The target is a Sel1 repeat family protein from Bacteroidota.

Target sequence: MTLDQFNQSLTQAQPPADVHPVLQALWYDANGNWAHAHEIAQSQEGNQPYDHLHAYLHRKEGDRFNANYWYRRAGATFFNGSLDEEWKQLVQNYCRG

Starting binder: NPPLTPAERREAEELFRELVEYMAEVEAAVRASGGRDRRARRNLRKLRYYYYYYKEHGVIPPH

Here is the predicted structure of the unmutated complex.
Amino acid sequence: MTLDQFNQSLTQAQPPADVHPVLQALWYDANGNWAHAHEIAQSQEGNQPYDHLHAYLHRKEGDRFNANYWYRRAGATFFNGSLDEEWKQLVQNYCRG
Amino acid sequence: NPPLTPAERREAEELFRELVEYMAEVEAAVRASGGRDRRARRNLRKLRYYYYYYKEHGVIPPH
Repeated sequence: MTLDQFNQSLTQAQPPADVHPVLQALWYDANGNWAHAHEIAQSQEGNQPYDHLHAYLHRKEGDRFNANYWYRRAGATFFNGSLDEEWKQLVQNYCRG
Repeated sequence: NPPLTPAERREAEELFRELVEYMAEVEAAVRASGGRDRRARRNLRKLRYYYYYYKEHGVIPPH
């Protein structure tokens, strides 16, 4: 799925079916369903893409302690940019893959 | 369930130290607002839960 196709999907009632679960989580987050996105992140703790998603979600809710924890587990630094910039970066990482 | 390795124990201790430092920051923010910062108060309740969980279990639960 291309980045443009994913962005077009944001207006649909459901996430794309045949994409990485982290990309589905980013769809839910963009549609205001933080709780579902968080459930997906929790489903594979220790898996780098899921741990990075997990860190982003906690940063978004203002929980710096948990965000730091999950960034370290993902092998990433605490993101130095807006929430929208991080969302876009995460989406781009999984649209090509 | 195997006991923590020395490296895992050190990591848990470091994480707990970070928790305590961050709790102090959030407590100060709650005081500075006269208790009117609802986000800081919610955050403090969560951090206190993690603090007591660590005292009971020797680890902090991920969330």

Every structure and outcome here is a computational prediction, not a laboratory measurement.

## Y22H

The binder's Y22, in helix 1, rests against target R64 and F65. Can a smaller ring take its place in Y22H? The edit is predicted to be harmless but brings no gain, so the starting binder remains the parent sequence. H22 keeps both contacts and hydrogen-bonds to R64, while binder R39 gains a hydrogen bond to the backbone of target K60. A polar ring seems an adequate substitute.

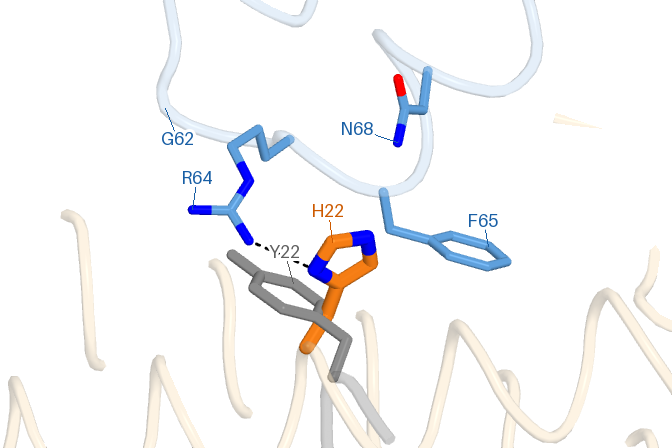
Y22H beside target G62, R64, F65 and N68, with the old side chain gray, the new one orange and target residues blue. Throughout, dashed lines are the polar contacts of just the one model drawn; only those that persist from model to model count as bonds in the text.

## L15A+L19W

In helix 1, L15 touches target F65 and Y69, and L19 also meets F65. What if L15A+L19W shrinks one and enlarges the other? Predicted binding is far weaker, and the mutant cannot be placed reliably. Alanine may leave a gap, or tryptophan may crowd F65; the pair cannot tell us which.

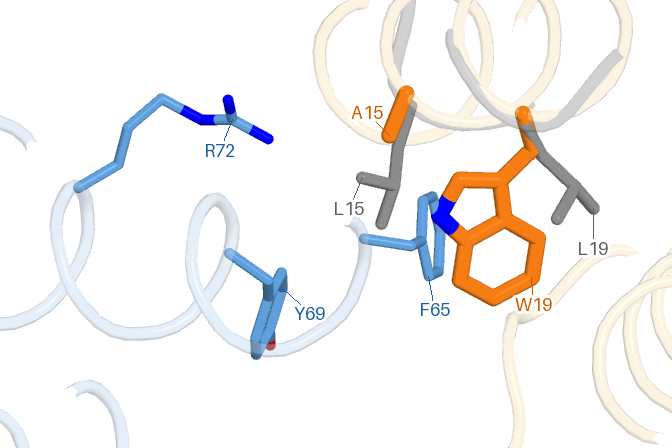
L15A+L19W laid onto the parent's pose, near target F65, Y69 and R72.

## L19Q

How does L19Q fare, putting an amide where the binder's leucine meets target F65? The modelled interface deteriorates, and its arrangement becomes uncertain. Glutamine is close to leucine in size, so the likely cost is polarity beside a hydrophobic ring.

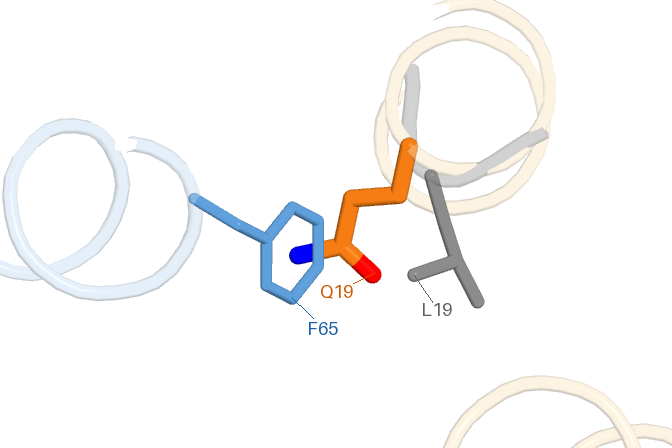
L19Q laid onto the parent's pose, near target F65.

## I60A

Binder I60, in the C-terminal loop, only grazes target F65. Does trimming it with I60A matter? This mutant is a poorer predicted binder, with no dependable placement. So light a contact hardly explains that, though isoleucine's bulk may help hold the loop in position.

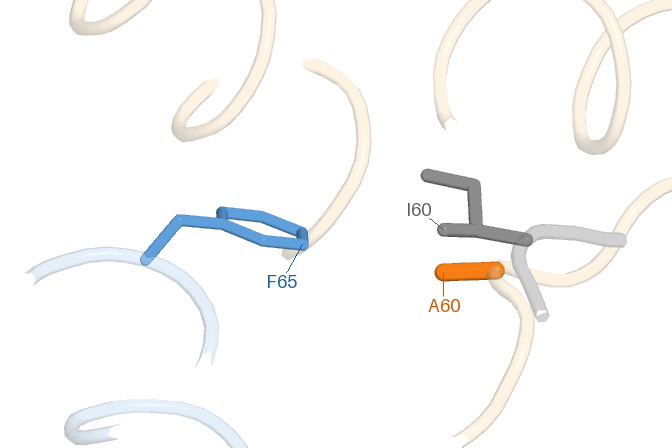
I60A near target F65.

## R39E+N43D

In helix 2, R39 brushes target E61 and G62, and N43 brushes G62 and D63. What happens when R39E+N43D makes both acidic? Predicted binding is weaker, and no clear binding mode emerges. Repulsion from E61 and D63 is plausible, although neither edit is tested alone.

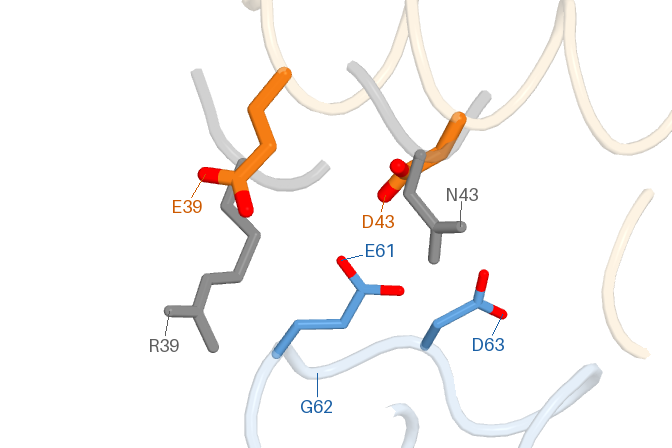
R39E+N43D near target E61, G62 and D63.

## L19R

Arginine can lie against aromatic rings, so can L19R replace the binder leucine's contact with target F65? The edit is predicted to be very harmful, leaving the binder's position unresolved. Together with glutamine, this suggests that the site needs a nonpolar side chain, and that burying a charge costs still more.

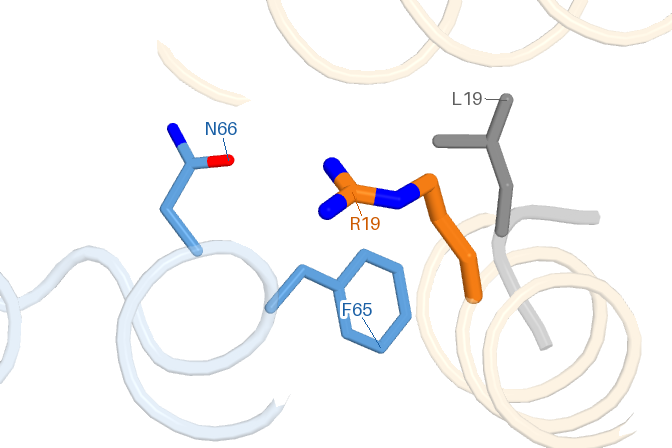
L19R near target F65 and N66.

## K46N+Y50S

On helix 2, K46 forms salt bridges with target E61 and D63, while Y50 leans on F65 and hydrogen-bonds to N66. What does K46N+Y50S do? The modelled interface holds roughly level, and the parent sequence stays. N46 only skims D63, and S50 has no lasting contact. New hydrogen bonds, from binder E18 to target N68 and from binder H63 to target H38 through backbone, may compensate.

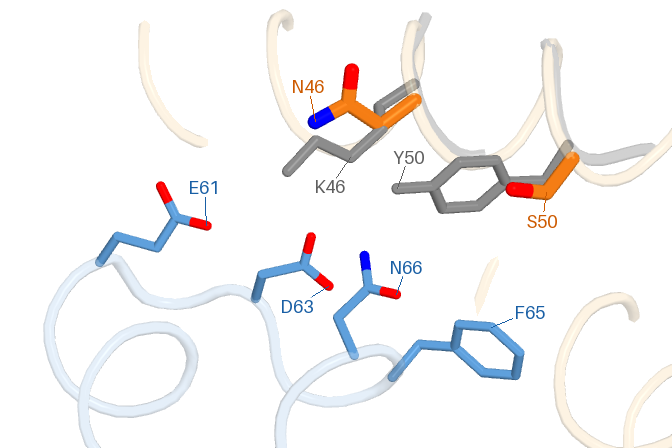
K46N+Y50S near target E61, D63, F65 and N66.

## I60L

Would I60L, which keeps the size but moves the branch, change the binder loop's light touch on target F65? Predicted binding is about the same, and the edit is not kept. L60 sits more fully against F65, but binder Y50 loses its hydrogen bond to target N66. Compared with alanine, a larger hydrophobic residue seems to suit this position.

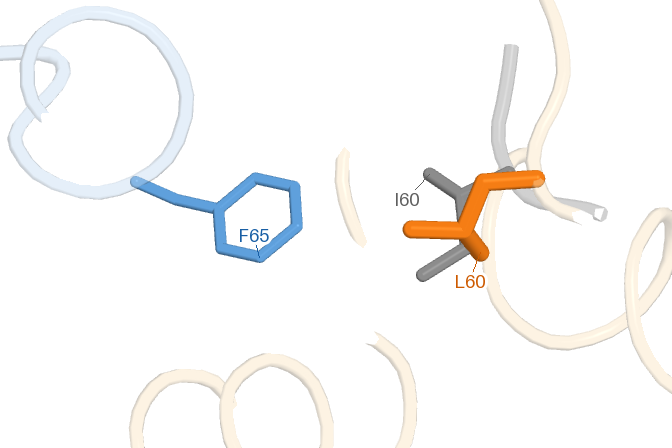
I60L near target F65.

## E25Q

Binder E25, in helix 1, forms a salt bridge with target R64. What follows when E25Q removes the charge? The mutant is an equally good predicted binder, and the parent sequence is unchanged. Q25 makes no persistent contact, so the bridge appears dispensable here, perhaps because water competes for both charges.

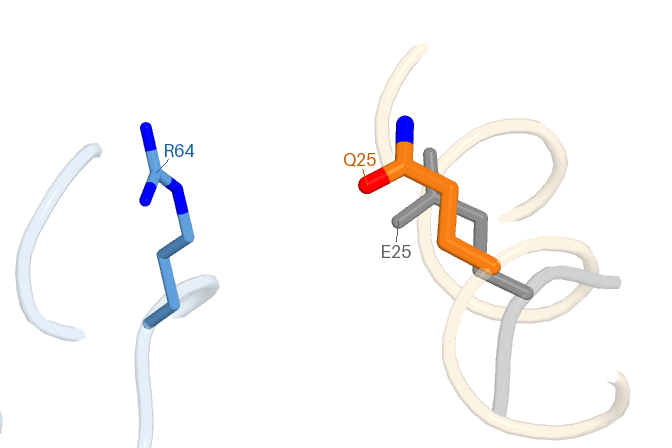
E25Q near target R64.

## K46E+P62S

Binder K46 pairs with target E61 and D63, while the binder's loop residue P62 has no regular partner. Where does K46E+P62S lead? The modelled interface deteriorates, with no trustworthy pose. Asparagine was tolerated at 46 in an earlier pair, so repulsion between acids is a likelier cause than lost bridges alone. Removing proline could also loosen the loop.

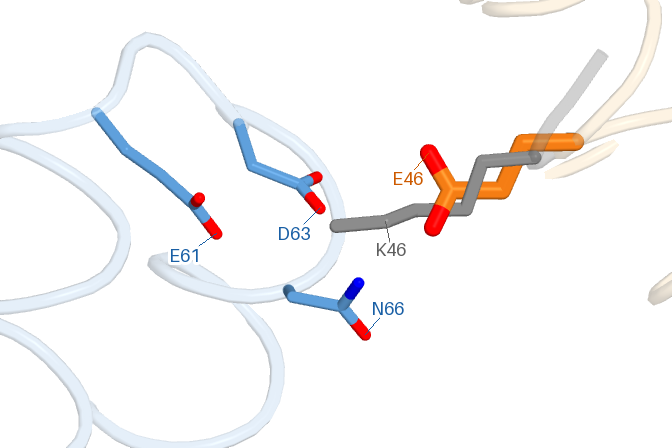
K46E near target E61, D63 and N66.

## R38E+N43I

In helix 2, R38 has no stable contact with the target, and N43 lightly touches target G62 and D63. What comes of R38E+N43I? Predicted binding is stronger, and this mutant becomes the parent sequence. E38 stays clear of the target, I43 settles against G62, and binder E18 now meets target F65. Glycine leaves backbone exposed for isoleucine to cover, which may explain the gain, but an indirect effect of E38 cannot be excluded.

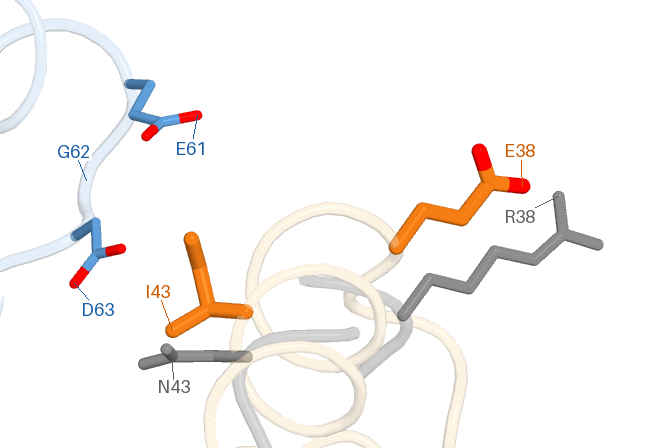
R38E+N43I near target E61, G62 and D63.

## K46R

Binder K46 still bridges target E61 and D63. Does it matter if K46R supplies the same charge in another shape? The modelled interface improves greatly, and the edit joins the parent sequence. R46 keeps both salt bridges, and binder H63 gains a backbone hydrogen bond to target H54. Arginine's broad guanidinium group probably engages the acids with better geometry than lysine's amine.

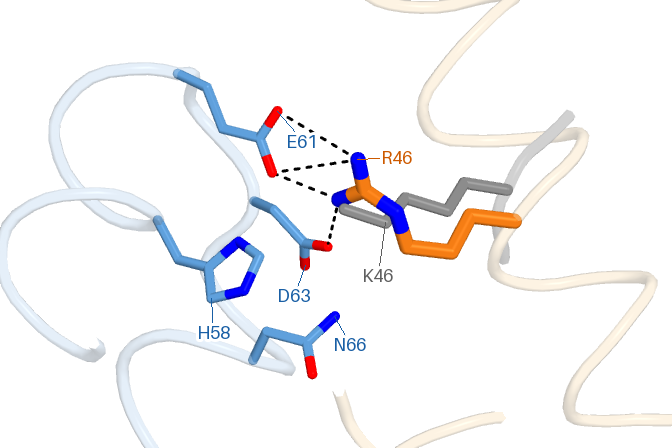
K46R near target H58, E61, D63 and N66.

## E25R+L47F

Binder E25 pairs with target R64, and L47 in helix 2 lies against target F65. How does E25R+L47F compare? It is a much poorer predicted binder, with no convincing placement. Since glutamine was tolerated at 25, the lost bridge is unlikely to be the whole story. R25 may repel R64, F47 may crowd F65, or both.

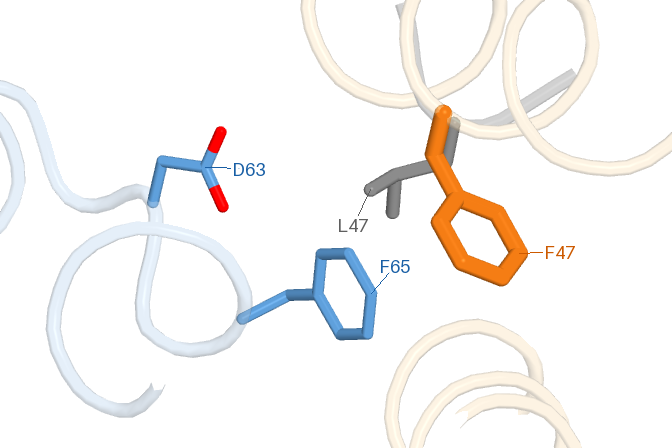
L47F laid onto the parent's pose, near target D63 and F65.

## Y22F

In the current parent sequence, Y22 touches target R64 and F65 and also hydrogen-bonds to the backbone of G62 and R64. What happens when Y22F removes just its hydroxyl? Predicted binding is much weaker, and the pose becomes unreliable. Phenylalanine offers the ring but cannot satisfy those backbone groups. Histidine, tolerated in the starting binder, could still hydrogen-bond, so a polar group on the ring seems important.

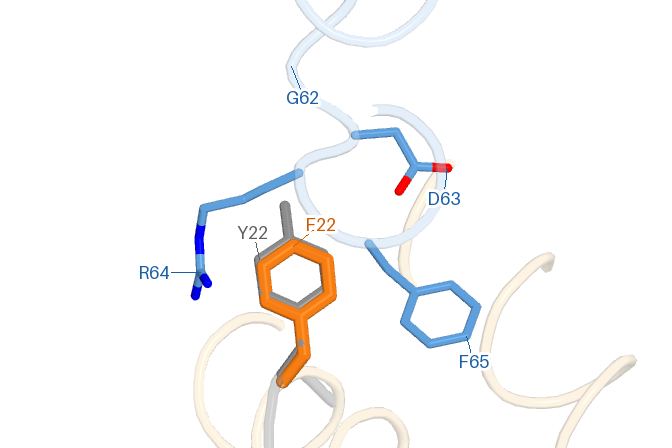
Y22F laid onto the parent's pose, near target G62, D63, R64 and F65.

## Y50Q

Binder Y50 both touches target F65 and hydrogen-bonds to N66. Can Y50Q do that work without a ring? The edit is predicted to be helpful and enters the parent sequence. Q50 keeps the bond to N66 and gives up F65, while binder Y22 gains contact with target D63. Glutamine may reach N66 with less crowding than tyrosine, where the shorter serine did not reach it.

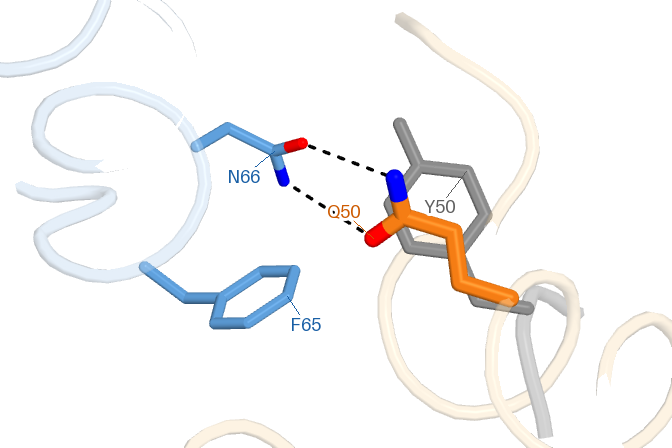
Y50Q near target F65 and N66.

## E18W+E25S

In helix 1, E18 touches target F65 and forms a salt bridge with R72, while E25 pairs with R64. What is the effect of E18W+E25S? The modelled interface deteriorates sharply, so the parent sequence stands. W18 lies against target R64 and N68, and S25 finds no partner. Binder E11 takes over R72, and binder L15 meets F65. Binder L19 loses F65, and Y22 loses its backbone hydrogen bonds, though it touches G62. Tryptophan's bulk may displace the helix, but serine's share is not separated.

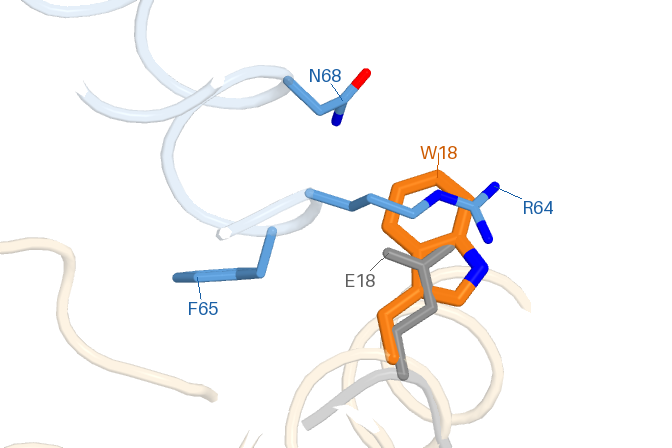
E18W with the old binder laid onto the new pose, near target R64, F65 and N68.

## The final design

The best design carries R38E+N43I+K46R+Y50Q. It is a far better predicted binder than the start, with a confidently modelled interface.

Final binder: NPPLTPAERREAEELFRELVEYMAEVEAAVRASGGRDERARRILRRLRYQYYYYKEHGVIPPH

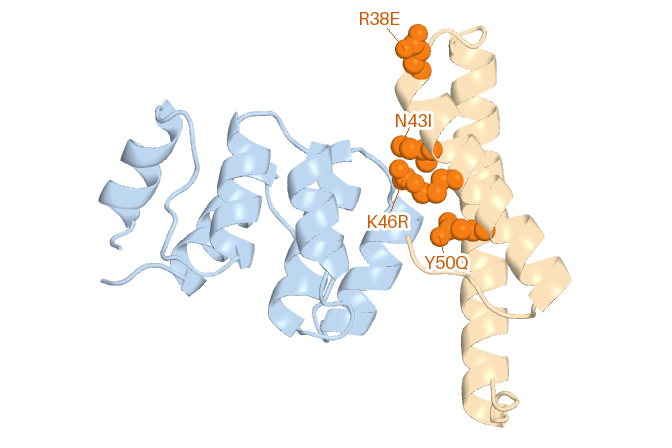
The final complex, with the target pale blue, the binder pale orange and side chains that differ from the start as orange spheres.

What, then, does this target want? The predictions favor a hydrophobic pocket around its F65, built from binder L19, L47 and isoleucine or leucine at 60, with L15 against target Y69. They favor a hydrogen-bonding ring at 22 for the backbone of target G62 and R64, arginine at 46 for E61 and D63, and glutamine at 50 for N66. Isoleucine at 43, finally resting against target D63, looks useful, though it arrived together with E38.

Binder E18 pairs with target R72, while the E25 bridge to R64 seems optional. In the binder's tail, P62 meets target Y69 and W70, and H63 makes backbone hydrogen bonds with H54, H58 and W70.

The predictions disfavor polar or charged residues at binder position 19, phenylalanine at 22 and alanine at 60. Less certainly, because these edits came in pairs, they argue against acids facing target E61 and D63, a positive charge facing R64, and bulky rings at binder positions 18, 19 or 47.